Researcher: Which surface of the target does this minibinder cover?

Modeller: It lies across a patch of helices and loops on the phosphohistidine phosphatase of Negativicoccus succinicivorans, where aromatic and aliphatic side chains mix with polar and charged ones. All the structures and outcomes here come from computation, not experiment.

Researcher: The target sequence is: MRLYLMRHGHAVKERAALDNFHRPLTDTGIAETEKMGRHLKEMLPDQAVGIYLSPLVRTQQTGEILARTLRDGRAAADVTSGTLYALARDNWEPLDNHLINLTASGGPEHVFFVSHQPFLEAWLYGLTGVSLSFKQSSVAVIDLRRGKKSKLVAYLTPSLWEK

The starting binder, 79 residues long, is: MSFKERQKKFEKDYKKFKKVMKKYLKKNGIDKDSVKKRVSENIDEVAKEFKELMKKEIGIDDDDKIKMLLFAYFFGKDY

In silico complex, binder last:
């Protein structure tokens, strides 16, 4: 199973929103997420993709853009998404049990987790032993391995592509 | 519908949700922190518990929306 740990796009500051939960994406955050989605679509095989989203508005909007972009030109219903409230908690360790259950269930071989900092940095370190501060709309690509540290295959940022 | 329009609608529903929850918790003498703990442990169970109240008071019976509103209410300031 290949994991895609994704940080939400650029979002408005809290003082410009109802509160931190409600911070929406900026126009820049939308555009960078769309760019990432287009390039991720080209990299992904024509297989089922699962998307798990933190409940925050900015992560929900990032996931909607990602799902819409990945579905474009894809076989129907091959991109599923849902909210995983554990992604908004301060402890990533319960997610290891979630990964075990996903692997055992025969679900999608490509799974996105859209969340925020510092959660993603801590989880990546727990999975791989690599310490990395996520940029907005960036994606860490991980080959999941059991009984040993998982492998960080790539770290992709929107600045990797001009368009 | 644009992100801005959907955001505006969600915020309107959230403001109604806050009023209903505050009144309900006060009326029934329910400690907010005890419900917050239950949301952190099993949000699906809590959403089922409040579904009839939200349907009756604000016309919302979408499980996913109720869970989002619950999380925003109890944890929205934590991030």
């Amino acid at each position: 199973m290949r994991l895609y740990l994704m940080r939400h796009g650029h979002a408005v500051k809290e003082r410009a929103a109802l509160d931190n939960f409600h911070r929406p994406l900026t126009d820049t955050g939308i555009a960078e997420t769309e760019k990432m989605g287009r390039h991720l679509k080209e990299m992904l095989p024509d297989q089922a993709v699962g998307i798990y989203l933190s409940p925050l508005v900015r992560t929900q909007q990032t996931g909607e853009i990602l799902a819409r972009t990945l579905r474009d030109g894809r076989a129907a219903a091959d991109v599923t998404s849902g909210t995983l409230y554990a992604l908004a908690r301060d402890n990533w360790e319960p997610l290891d049990n979630h990964l075990i259950n996903l692997t055992a269930s025969g679900g999608p071989e490509h799974v996105f987790f859209v969340s925020h900092q510092p959660f993603l940095e801590a989880w990546l370190y727990g999975l791989t032993g690599v310490s990395l501060s996520f940029k907005q709309s960036s994606v860490a690509v991980i080959d999941l391995r059991r009984g040993k540290k998982s492998k960080l295959v790539a770290y992709l940022t929107p600045s990797l592509w001009e368009k | 519908m644009s992100f801005k329009e959907r955001q505006k609608k969600f915020e309107k529903d959230y403001k109604k949700f806050k009023k209903v929850m505050k009144k309900y918790l006060k009326k029934n003498g329910i400690d907010k922190d005890s419900v917050k703990k239950r949301v952190s442990e099993n949000i699906d169970e809590v959403a089922k518990e409040f579904k009839e109240l939200m349907k009756k008071e604000i016309g919302i019976d979408d499980d996913d929306k109720i869970k989002m509103l619950l999380f925003a209410y109890f944890f929205g300031k934590d991030y």

The first mutant has histidine in place of Gln7, in helix 1, and isoleucine in place of Ala72, in helix 4. Gln7 hydrogen-bonds to the target's His22 backbone and touches its Val57, while Ala72 meets its Phe21. Is this likely to make the binder stickier?

Modeller: No, it is predicted to be far less sticky. No reliable binding arrangement emerges, so contacts cannot show which mutation is responsible.

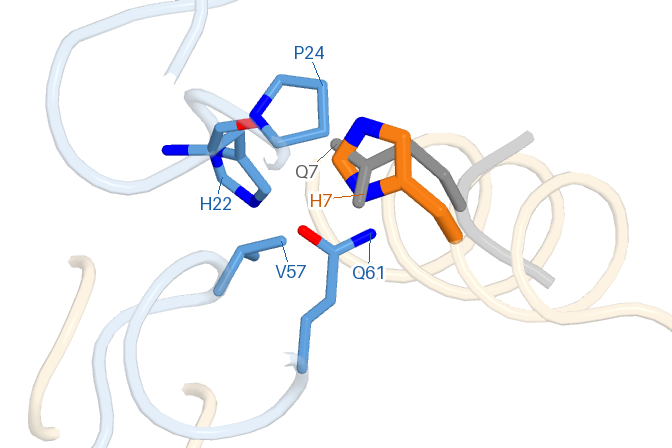
Histidine in place of Gln7 near target His22 and Val57, with the old side chain gray, the new one orange and target residues blue. The close-ups each come from a single predicted structure, whose polar contacts are dashed; the description keeps to bonds found in a majority of the models.

Researcher: Met68, in helix 4, rests against the target's Pro55 and Gln60, and its backbone hydrogen-bonds to target Tyr85. With arginine in its place, is the mutant at least as good as the working design?

Modeller: Yes, a predicted match, so the starting sequence remains the working design. Arginine keeps the Gln60 and Tyr85 contacts and hydrogen-bonds to the Pro55 backbone. Contacts also appear elsewhere with the target's Arg89 and Leu56, without a net benefit.

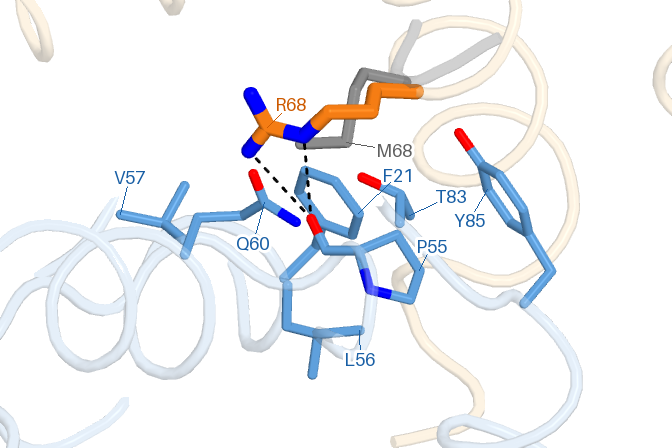
Arginine in place of Met68, near target Pro55, Gln60 and Tyr85.

Researcher: Would glutamate in place of Asp63, a helix 4 residue with no lasting target contact, improve our hit?

Modeller: No, it is modelled as a lateral change. Glutamate also stays clear of the target and has the same charge, which probably explains the result.

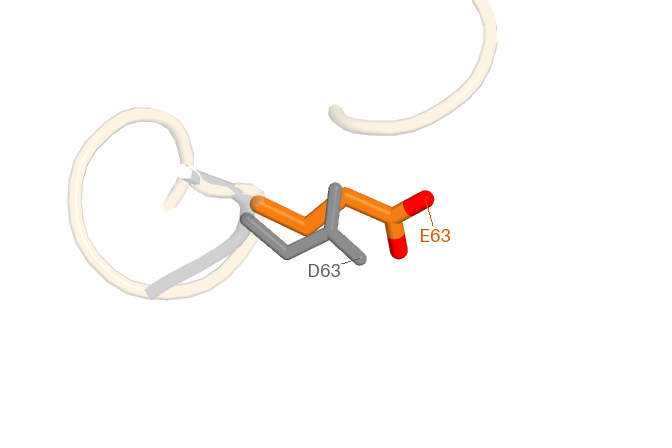
Glutamate in place of Asp63, with no target residue close enough to draw.

Researcher: What is the expected outcome of valine in place of Phe10 with alanine in place of Met68? Phe10, in helix 1, lies against the target's Phe21 and His22, and Met68 against its Pro55 and Gln60.

Modeller: Probably diminished binding. Valine only grazes the target's His22 and Val57, and alanine keeps just the backbone bond to its Tyr85. Both shorter side chains give up packing, so either could contribute.

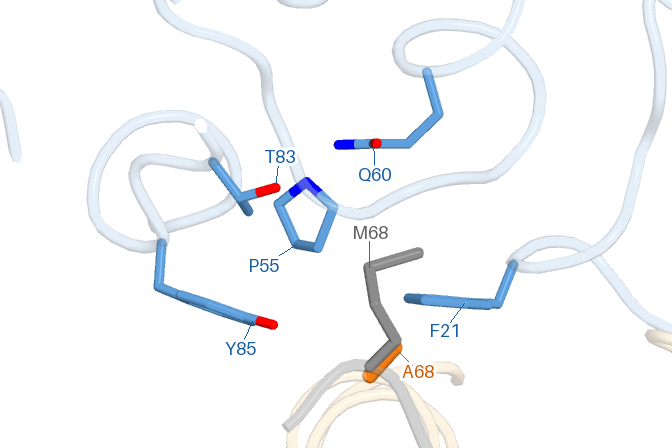
Alanine in place of Met68, near target Pro55, Gln60 and Tyr85.

Researcher: Take glutamate in place of Gln7, the partner of the target's His22 backbone, and phenylalanine in place of Tyr79. That terminal tyrosine touches target Ala88 and hydrogen-bonds to its backbone, while its own backbone bonds to target Asn20. Is this mutant likely to be stickier?

Modeller: No, the prediction is less sticky. Glutamate touches the target's Pro24 but loses the His22 bond. Phenylalanine contacts the target's Asn20, Leu56, Ala88 and His116 but loses the Ala88 bond. Either missing hydrogen bond might matter.

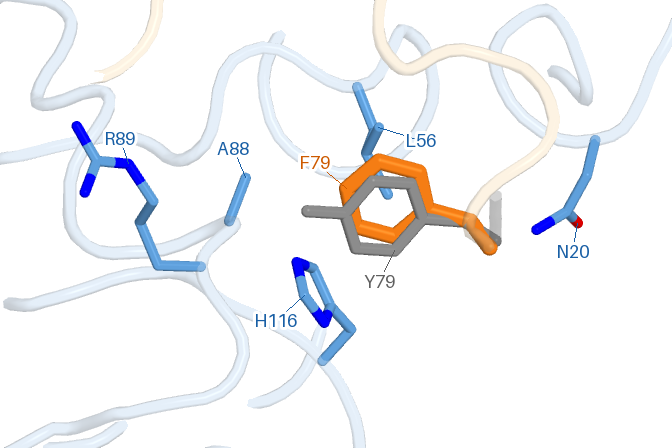
Phenylalanine in place of Tyr79, near target Asn20, Leu56, Ala88 and His116.

Researcher: I need to at least equal the working design. Does aspartate in place of Met68, beside the target's Pro55 and Gln60, clear that bar?

Modeller: No, it is predicted to fall far short. Aspartate hydrogen-bonds to target Tyr85 but loses both those neighbours, and the binder's Phe3 slips off the target's Ile30 and Ile65. A short acid probably cannot supply the packing that the long methionine and arginine chains offer.

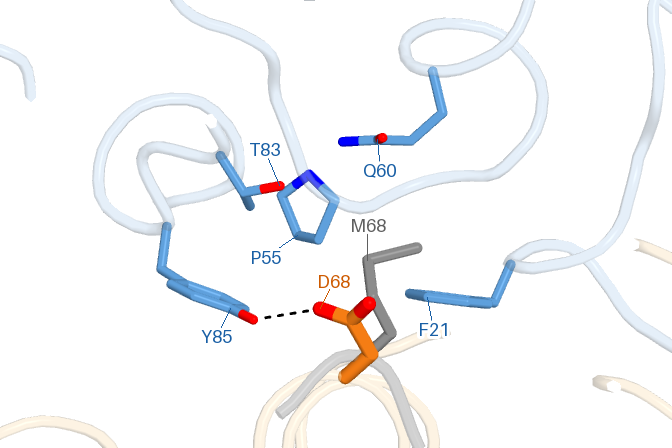
Aspartate in place of Met68, near target Pro55, Gln60 and Tyr85.

Researcher: Phe3, in helix 1, sits among the target's Ile30, Gln61, Glu64 and Ile65, and Phe75, in helix 4, leans on its Arg89. Would asparagine in place of Phe3 and serine in place of Phe75 improve our hit?

Modeller: No, the computed change is lateral. Asparagine only brushes Gln61 and Glu64, serine has no stable contact, and the binder's Arg6 loses its salt bridge to Glu64. The contacts don't explain why these losses cost so little.

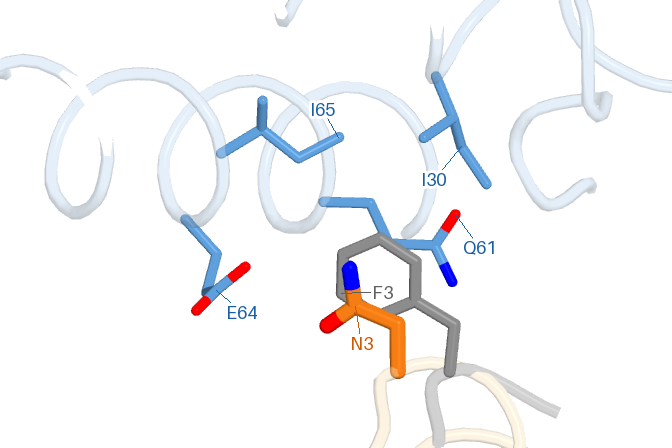
Asparagine in place of Phe3, near target Ile30, Gln61, Glu64 and Ile65.

Researcher: What should we expect from tyrosine in place of Phe71, which reaches from helix 4 to the target's Phe21, Pro55, Tyr85 and Ala88?

Modeller: Binding is expected to be unchanged. Tyrosine keeps those contacts and adds a hydrogen bond to the Ala88 backbone, which may only repay the cost of taking its hydroxyl out of water.

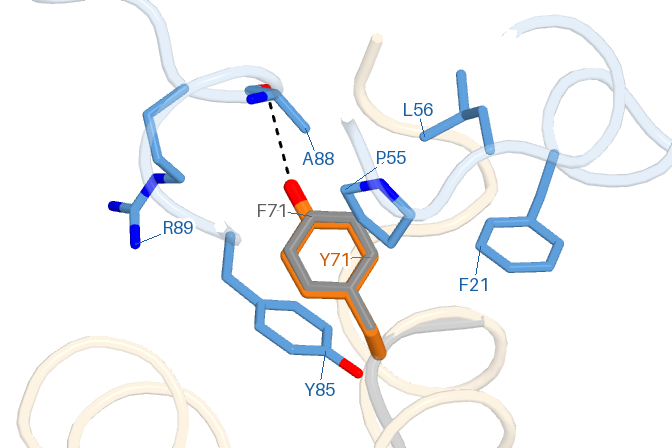
Tyrosine in place of Phe71, near target Phe21, Pro55, Tyr85 and Ala88.

Researcher: Tyr14, in helix 1, covers the target's Leu18 and His22. Is asparagine in its place likely to make the binder stickier?

Modeller: No, far less sticky in the prediction. Asparagine hardly reaches either residue, which suggests that the large ring provides useful coverage. The working design is still the starting one.

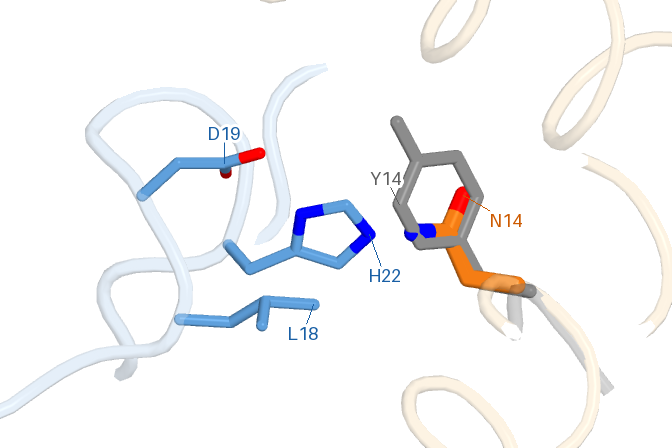
Asparagine in place of Tyr14, near target Leu18, Asp19 and His22.

Researcher: Consider arginine in place of Met68 with isoleucine in place of Tyr79. The methionine meets the target's Pro55, Gln60 and Tyr85, and the tyrosine its Asn20 and Ala88. Does this mutant measure up to the working design?

Modeller: Yes, it is predicted to surpass it, and both mutations carry forward. Arginine again bonds to the Pro55 backbone. Isoleucine keeps the backbone bond to Asn20 and nestles against the target's Phe21 and Leu56, while binder Lys15 gains contact with target Leu18. Since arginine alone is neutral, isoleucine's hydrophobic fit probably makes the difference, perhaps in concert with it.

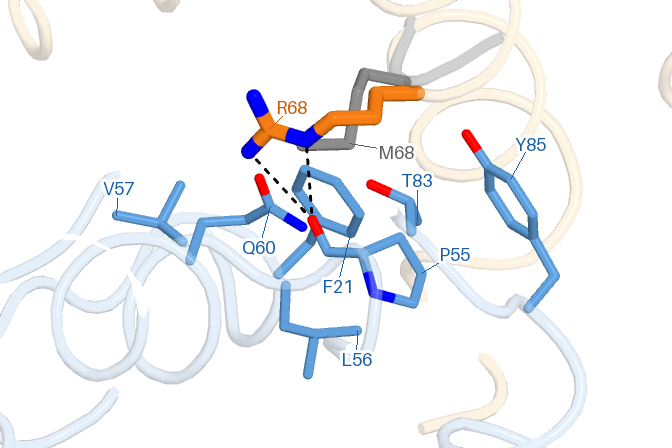
Arginine in place of Met68, near target Pro55, Leu56, Gln60 and Tyr85.

Researcher: Would glutamine in place of Tyr14 and threonine in place of Ile79 improve our hit? Tyr14 touches the target's Leu18 and His22, and Ile79 its Phe21 and Leu56.

Modeller: No, a large predicted setback. Glutamine keeps both partners and even hydrogen-bonds to His22, but threonine loses Phe21, and binder Lys15 leaves Leu18. Reduced nonpolar surface at either position could be the cause.

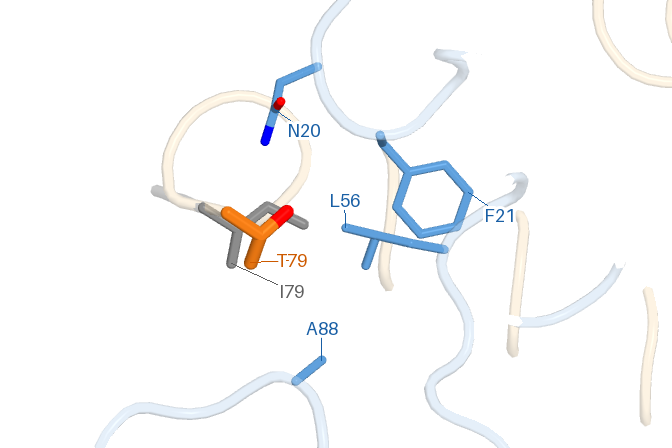
Threonine in place of Ile79, near target Asn20, Phe21 and Leu56.

Researcher: In helix 4, Lys67 and Phe71 both touch the target's Tyr85, and Phe71 also its Phe21, Pro55, Ala88 and Arg89. What is expected of phenylalanine in place of Lys67 with tryptophan in place of Phe71?

Modeller: Greatly diminished binding is predicted. Both still touch Tyr85, but target Phe21 loses contact with binder positions 71 and 79. The added bulk may disturb the fit, though neither mutation can be singled out.

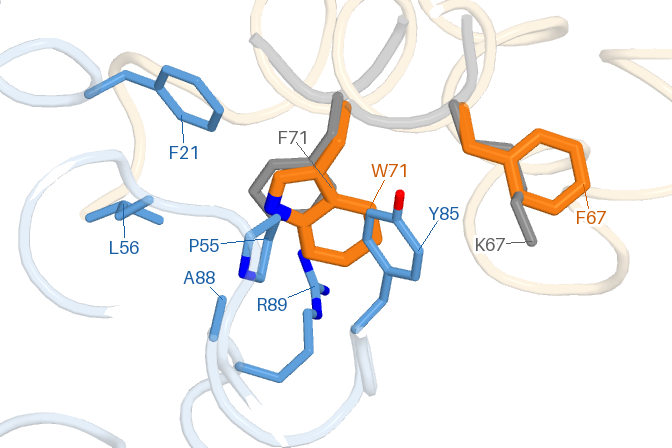
Tryptophan in place of Phe71 and phenylalanine in place of Lys67, near target Phe21, Pro55 and Tyr85.

Researcher: Ser40, in helix 2, just skims the target's Arg89. Is aspartate in its place likely to make the binder stickier?

Modeller: Yes, it is modelled as stickier, and Asp40 joins the working design. It forms a salt bridge with Arg89, so charge pairing is the likely reason.

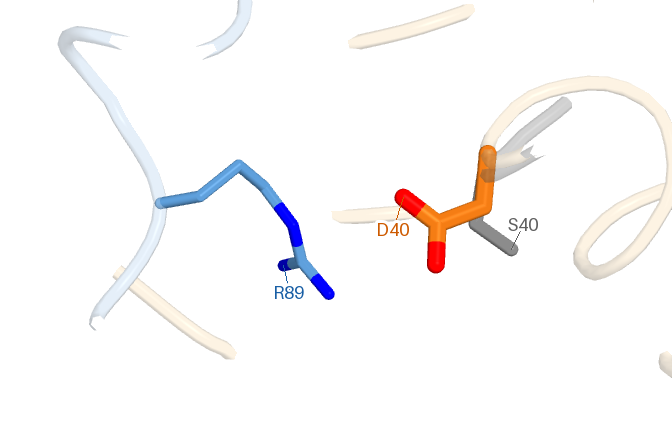
Aspartate in place of Ser40, near target Arg89.

Researcher: Ala72 and Ile79 both meet the target's Phe21, and Ile79 also its Leu56 and Asn20. Does methionine in place of Ala72 with glutamate in place of Ile79 clear the new bar?

Modeller: No, it is computed to fall far short, with no trustworthy placement on the target. Crowding at position 72 or a charge against hydrophobic residues is plausible, but both are guesses.

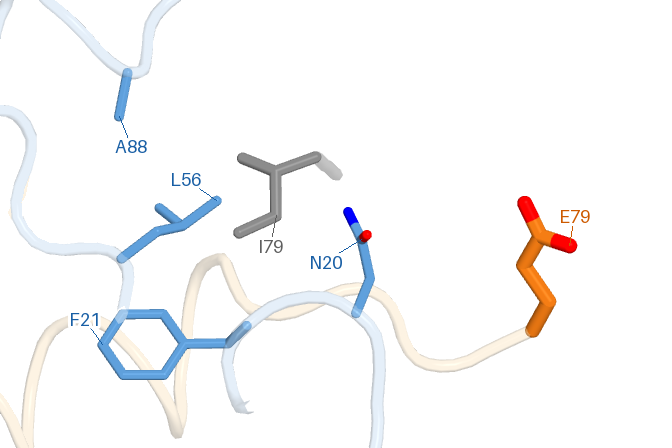
Glutamate in place of Ile79, laid onto the earlier design's pose near target Asn20, Phe21 and Leu56.

Researcher: Would leucine in place of both Phe10 and Phe17, in helix 1, improve our hit? Phe10 contacts the target's Phe21 and His22, while Phe17 has no persistent target partner.

Modeller: Yes, a predicted improvement, and both enter the working design. Leu10 keeps His22, Leu17 stays off the target, and binder Arg68 gains packing against target Pro55. Yet the binder's Gln7, Tyr14 and Phe71 lose the target's Val57, Leu18 and Phe21, respectively. The contacts don't readily explain the gain or assign it to either leucine.

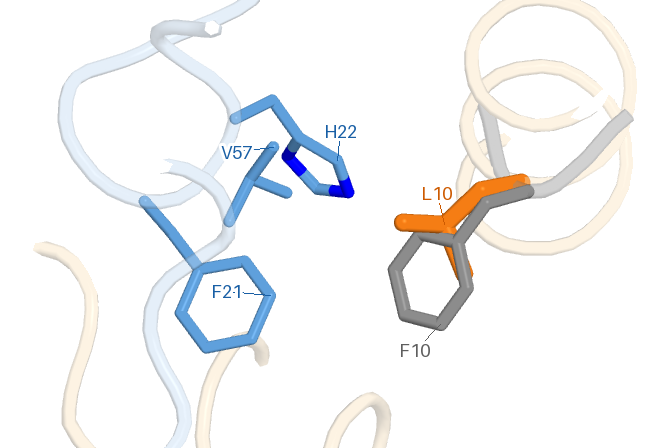
Leucine in place of Phe10, near target Phe21, His22 and Val57.

Researcher: What is the expected outcome of tyrosine in place of Arg6 with threonine in place of Phe71? Arg6, in helix 1, pairs with the target's Glu64, and Phe71 touches its Pro55, Tyr85, Ala88 and Arg89.

Modeller: Much weaker predicted binding. Tyrosine finds no lasting contact, threonine reaches only the target's Phe21 and Tyr85, and binder Phe3 loses most of its former partners. An earlier mutant tolerates losing the salt bridge, so the missing ring is a suspect, though this pair doesn't isolate it.

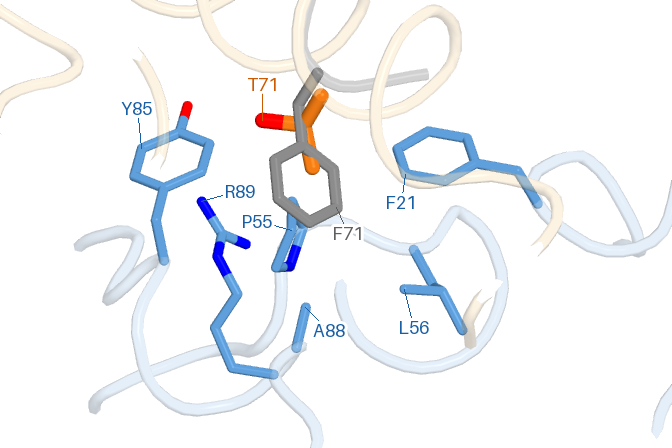
Threonine in place of Phe71, near target Phe21, Pro55, Tyr85 and Ala88.

Researcher: Which design is best overall?

Modeller: The one carrying Leu10, Leu17, Asp40, Arg68 and Ile79, which is predicted to bind far better than the start, with a confidently modelled interface. Its sequence is: MSFKERQKKLEKDYKKLKKVMKKYLKKNGIDKDSVKKRVDENIDEVAKEFKELMKKEIGIDDDDKIKRLLFAYFFGKDI

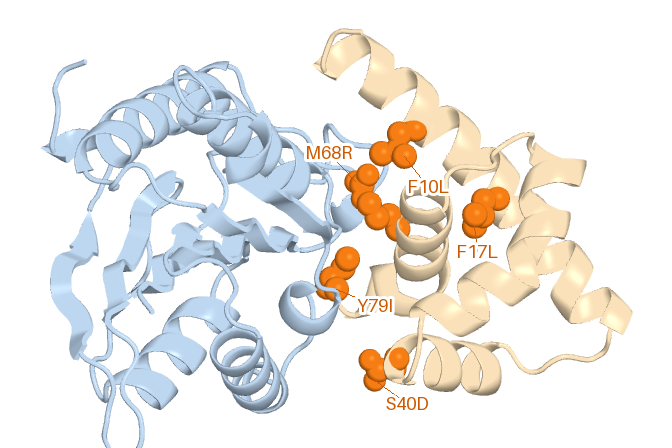
The final complex, with the target pale blue, the binder pale orange and side chains that differ from the start as orange spheres.

Researcher: What does this target want from a binder?

Modeller: The predictions favor an interface carried by helices 1 and 4 and the binder's tail. They favor tyrosine at 14 over the target's His22, a long side chain at 68 along its Pro55 and Gln60, and phenylalanine or tyrosine at 71 beside its Tyr85 and Ala88. They also favor aspartate at 40 opposite its Arg89 and, alongside binder Arg68, isoleucine at 79 against its Phe21 and Leu56. Leucines at 10 and 17 help as a pair, while the rings at 3 and 75 appear dispensable in the starting design.

The clearest things to avoid are asparagine at 14 and aspartate at 68, both short and polar. On the weaker evidence of paired mutations, the predictions also discourage replacing Gln7, enlarging Ala72, putting tryptophan or threonine at 71, or putting threonine or glutamate at 79. Extra hydrogen bonds do not reliably help, especially where nonpolar packing is lost.